Scientist: Which surface of the target does this nanobody cover? The target is a DUF4189 domain-containing protein from Thiotrichales, possibly just one domain of it.

Target sequence: MQTITRITLLLASTISLTTTFISTAYAGDLYGAIAYSQAERVYGYSYNYNSRGEAETVALQNCLSRLSNDGSECSVELWFKNSYGALAQGDDGFGTGYGQYKQEAQLQALEKCQQYTTNCDIIETIGTD

Starting nanobody: EVQLVESGGGLVQAGGSLRLFCAASGFTVSSYTMAWLRQAPGKRREWVALIFDSGSTSYADSVKDRFTISRDNAKNTVSLQMNSLKPEDTAIYFCARYEDVRIALWGQGTQVTVSS

Colleague: Mostly one helix and its flanking residues. Numbering sequentially along each chain, the binder's CDR2 meets target Tyr49, Glu54 and Thr57, while CDR3 covers target Glu56, Thr57, Leu60 and Gln61. From the framework, Trp47 lies against the helix and Arg44 reaches the loop beyond it. All structures and binding effects here are inferred by computation, not observed.

Scientist: The first trial changes binder Ser58→Asp. If I ordered it, should I expect better or worse binding?

Colleague: Far worse, by prediction. The serine rests against target Tyr49 and hydrogen-bonds to it, whereas the aspartate variant has no reliable pose. A negative charge may be unwelcome on this acidic target. The start remains our working design.

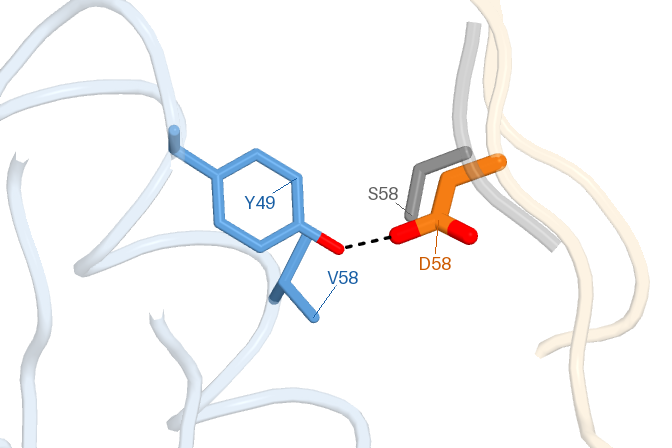
Ser58→Asp beside target Tyr49 and Val58, with the old side chain gray, the new one orange and target residues blue. Dashes in these pictures mark polar contacts in a single prediction; the description keeps to bonds found in a majority of the models.

Scientist: How does Phe52→Lys affect the bound state?

Colleague: It is predicted to be greatly destabilised. The ring lies over target Glu54 and Thr57, and with lysine no convincing complex emerges. A flexible, charged chain apparently cannot replace that flat surface, even near a glutamate.

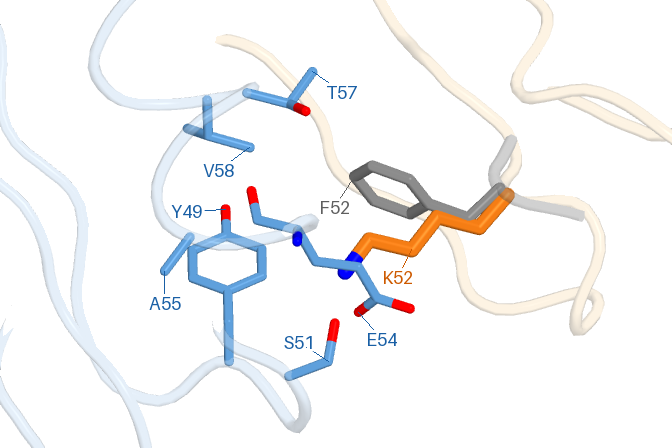
Phe52→Lys laid onto the earlier design's pose, near target Tyr49, Glu54, Thr57 and Val58.

Scientist: Is it fair to say Tyr98→Phe outperforms the working design?

Colleague: Yes, it is predicted to, and it carries forward. The ring still covers target Thr57 and Gln61. The hydroxyl's hydrogen bond to Gln61 goes, but the backbone of binder Val101 gains one to that residue, which may be the better arrangement.

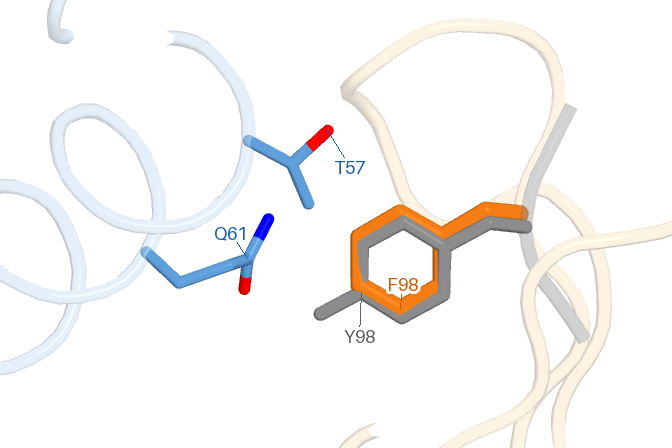
Tyr98→Phe beside target Thr57 and Gln61.

Scientist: Would Phe98→Val then bind better or worse?

Colleague: Worse in the model, so phenylalanine stays. Valine only grazes target Thr57 and loses Gln61, which binder Ile103 now touches. It seems too short to stand in for the ring.

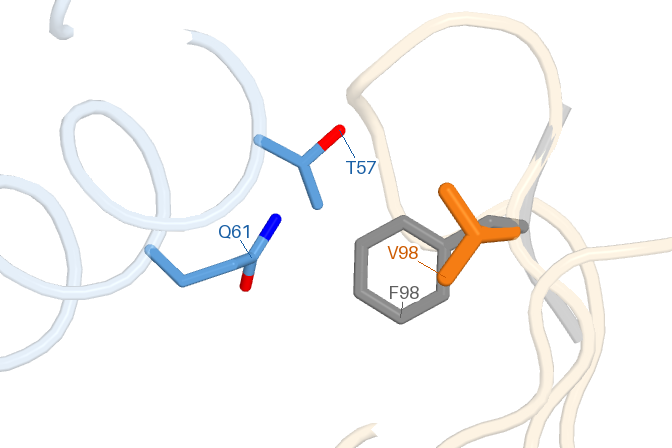
Phe98→Val beside target Thr57 and Gln61.

Scientist: What does Val101→Asn do to the bound state?

Colleague: The computed complex is strongly destabilised. Valine nestles against target Glu56, Thr57 and Leu60, while asparagine leaves the binder without a dependable placement. That patch probably needs a nonpolar partner.

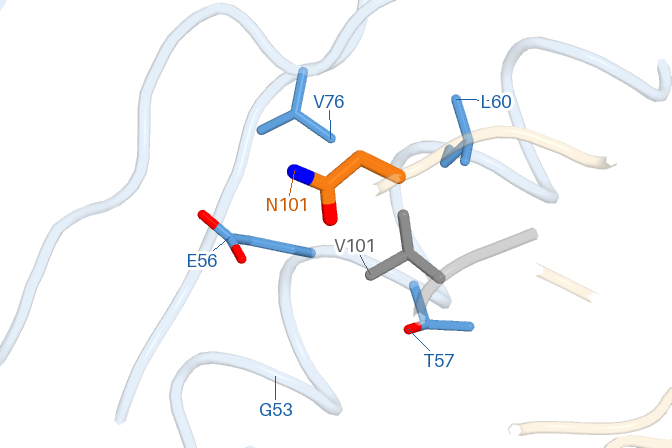
Val101→Asn among target Gly53, Glu56, Thr57, Leu60 and Val76.

Scientist: Does Phe52→Gly beat the working design?

Colleague: No, it is expected to underperform badly. Glycine offers no side chain to cover target Glu54 and Thr57, and the pose becomes uncertain, suggesting that the ring is an anchor.

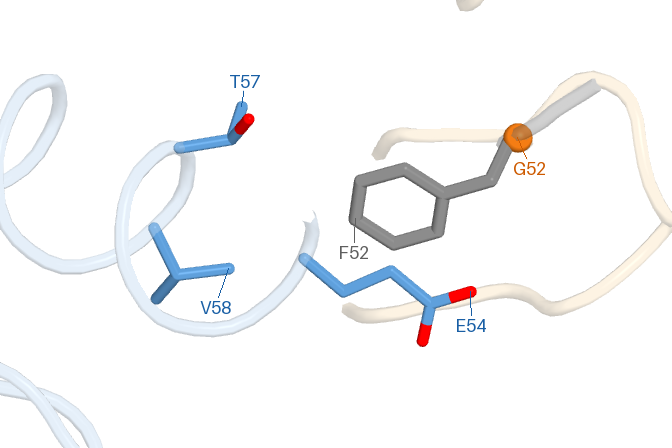
Phe52→Gly laid onto the earlier design's pose, near target Glu54, Thr57 and Val58.

Scientist: If I order Ser58→Ala, am I getting a stronger or weaker binder?

Colleague: A stronger one, by prediction, and the change is kept. Alanine stays against target Tyr49 without the serine's hydrogen bond. Perhaps that bond does not repay the cost of stripping water from the hydroxyl.

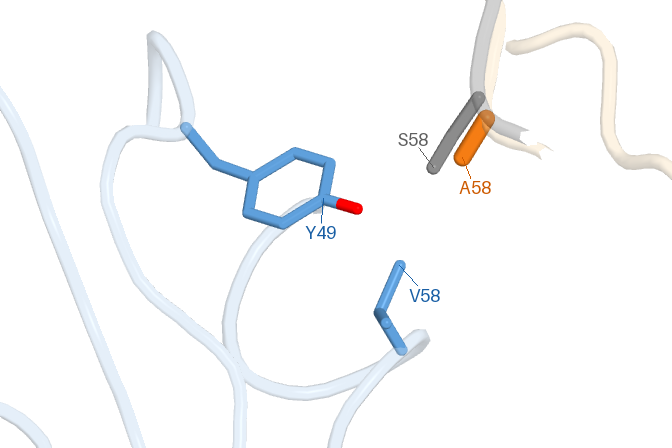
Ser58→Ala beside target Tyr49 and Val58.

Scientist: The next trial pairs Leu50→Ile with Asp100→Gly. How does the bound state respond?

Colleague: It is stabilised in the model, and both join the working design. Leucine sits against target Thr57, while isoleucine only brushes Thr57 and Val58. Binder position 100 skims target Thr57 before and after. These contacts don't explain the gain, and neither change can be credited alone.

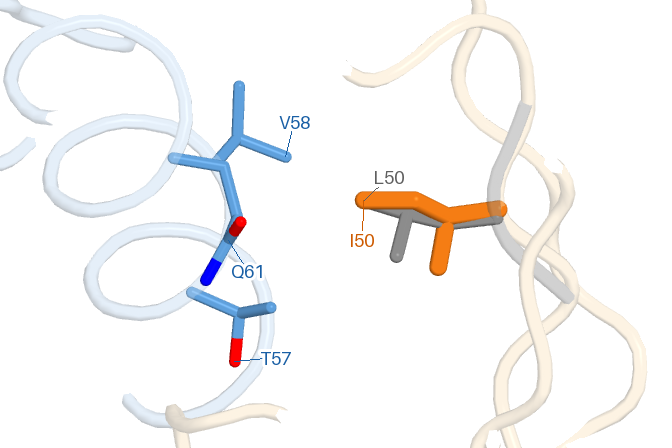
Leu50→Ile beside target Thr57, Val58 and Gln61.

Scientist: Would you say Ala58→Asp outperforms that design?

Colleague: No, its predicted binding is far poorer. Aspartate keeps the contact with target Tyr49 and adds a hydrogen bond, but binder Trp47 loses its packing against target Val58 and Asn62. Accommodating the carboxylate may disturb the neighbouring interface.

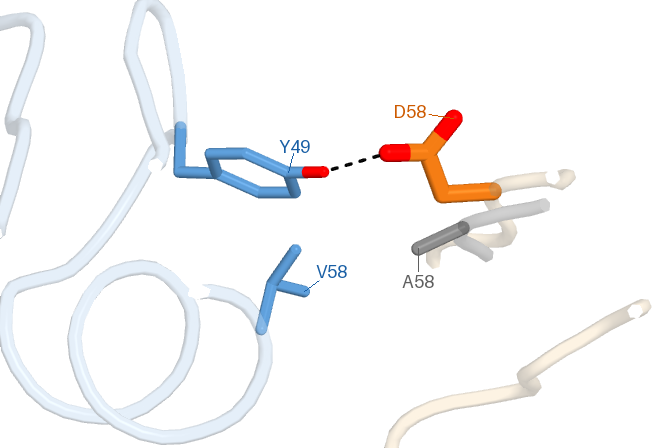
Ala58→Asp beside target Tyr49 and Val58.

Scientist: Is Phe52→Leu better or worse for binding?

Colleague: Much worse, as computed. The ring's contact with target Glu54 and Thr57 gives way to no trustworthy pose. Being hydrophobic seems insufficient here, so shape probably matters too.

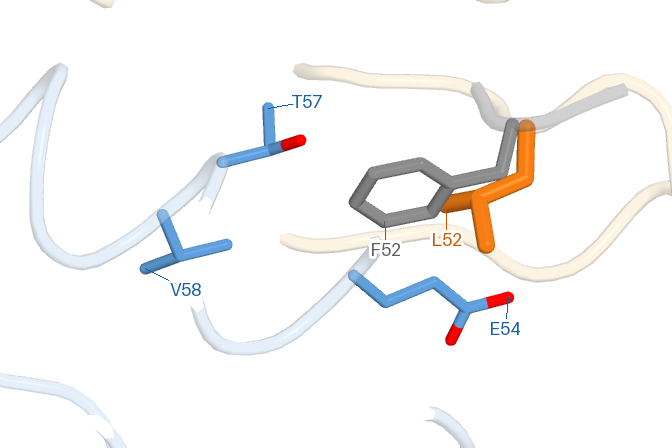
Phe52→Leu laid onto the earlier design's pose, near target Glu54, Thr57 and Val58.

Scientist: How would you characterise the effect of Ser56→Asn on the complex?

Colleague: Its predicted stability is about the same, so serine stays. Serine lightly touches target Asn50 and Glu54, while asparagine leans on Glu54 and hydrogen-bonds to it. That bond may merely replace one with water.

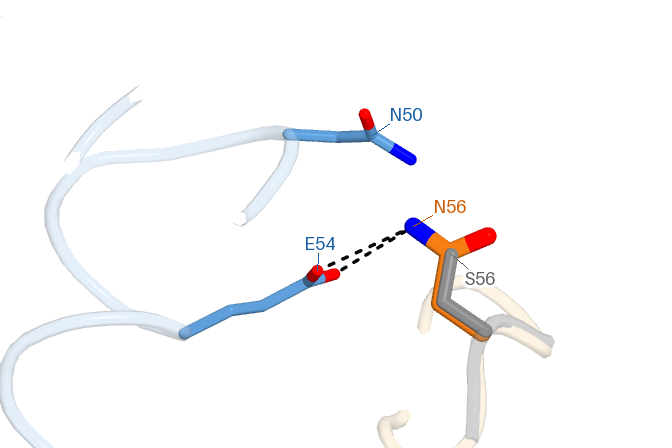
Ser56→Asn beside target Asn50 and Glu54.

Scientist: Does Phe98→Tyr outperform the working design?

Colleague: No, it is modelled to underperform. The hydroxyl's bond to target Gln61 returns, and the one from binder Val101's backbone disappears. This mirrors the earlier exchange and suggests the two bonds compete.

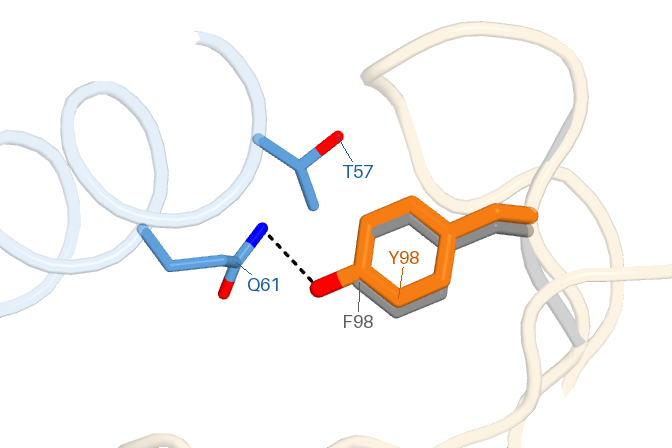
Phe98→Tyr beside target Thr57 and Gln61.

Scientist: Suppose I order Ser54→Thr together with Arg102→Gly. Does binding rise or fall?

Colleague: It is expected to fall, so neither is kept. Threonine preserves serine's hydrogen bond to target Glu54. Glycine gives up arginine's contact with target Leu60, its salt bridge to Glu73 and its hydrogen bond to the Cys74 backbone. That loss is the likelier cause, though the trial doesn't separate the changes.

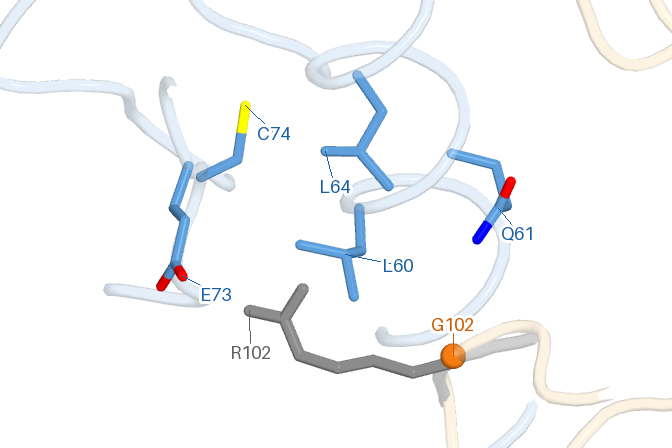
Arg102→Gly near target Leu60, Gln61, Leu64, Glu73 and Cys74.

Scientist: What is the impact of Ser56→Tyr on the bound state?

Colleague: It is destabilised, according to the prediction. Tyrosine presses against target Tyr49, Asn50 and Glu54, where serine makes only glancing contact. The added contacts don't explain the decline, though the ring may crowd the site.

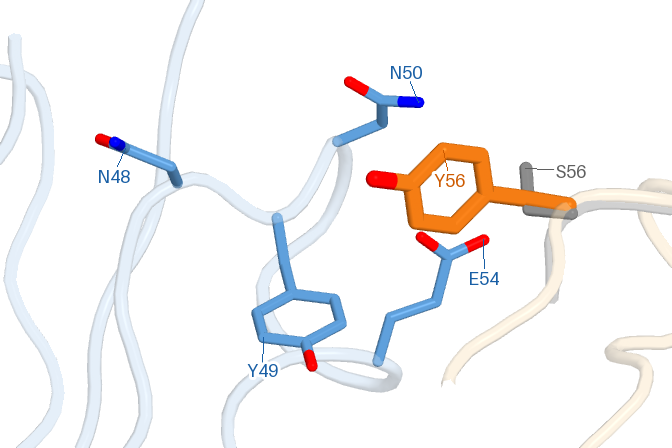
Ser56→Tyr near target Asn48, Tyr49, Asn50 and Glu54.

Scientist: Can I say Phe52→His improves on the working design?

Colleague: No, predicted binding falls far short. With histidine replacing the ring over target Glu54 and Thr57, no credible pose remains. Its smaller, more polar ring appears to be a poor substitute.

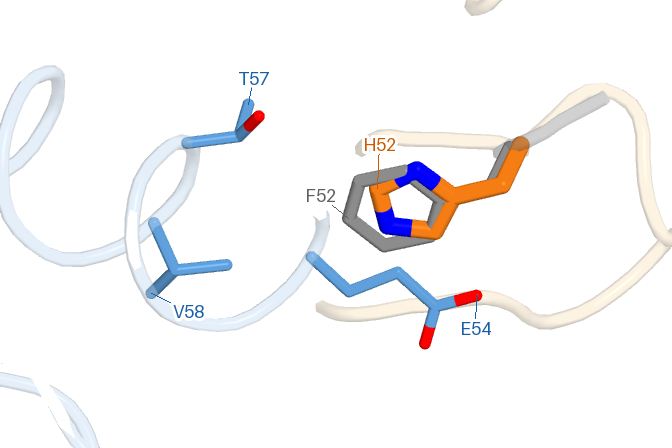
Phe52→His laid onto the earlier design's pose, near target Glu54, Thr57 and Val58.

Scientist: Would Ile50→Gln bind better or worse?

Colleague: Far worse in the model. Isoleucine only skirts target Thr57 and Val58, yet the glutamine variant cannot be placed with confidence. Such light contacts hardly explain that, but a polar amide may disrupt nonpolar packing nearby.

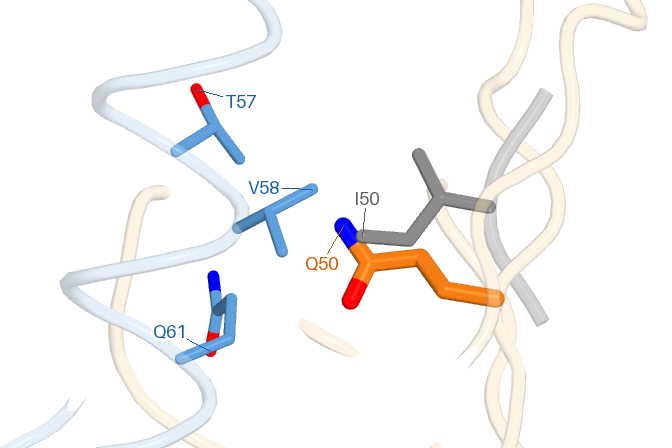
Ile50→Gln beside target Thr57, Val58 and Gln61.

Scientist: Which design comes out best overall?

Colleague: The one carrying Leu50→Ile, Ser58→Ala, Tyr98→Phe and Asp100→Gly. It is predicted to bind far better than the start, with a confidently modelled interface.

Its sequence: EVQLVESGGGLVQAGGSLRLFCAASGFTVSSYTMAWLRQAPGKRREWVAIIFDSGSTAYADSVKDRFTISRDNAKNTVSLQMNSLKPEDTAIYFCARFEGVRIALWGQGTQVTVSS

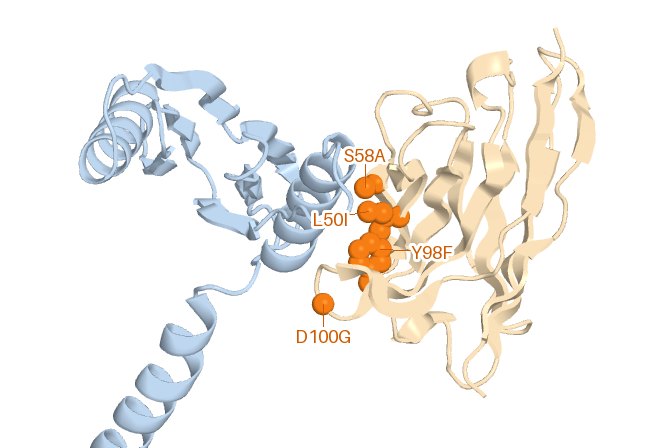
The whole final complex, with the target pale blue, the binder pale orange and side chains that differ from the start as orange spheres.

Scientist: So what does this target want from a binder?

Colleague: The predictions favor nonpolar cover for the helix around target Thr57: phenylalanine at binder positions 52 and 98, valine at 101 and an aliphatic residue at 50. Against target Tyr49, they prefer a small, uncharged alanine at binder position 58.

Around that core, the favored design keeps binder Trp47 against target Val58, Gln61 and Asn62, and binder Ser54 bonded to target Glu54. Binder Arg44 and Arg102 pair with target Asp70 and Glu73, respectively, though no trial isolates any of these surrounding residues.

On the binder, the predictions argue against replacing Phe52, aspartate at 58, polar amides at 50 or 101, valine or tyrosine at 98, and tyrosine at 56. They also caution against chasing hydrogen bonds for their own sake, since removing a bonded hydroxyl at either 58 or 98 improves modelled binding.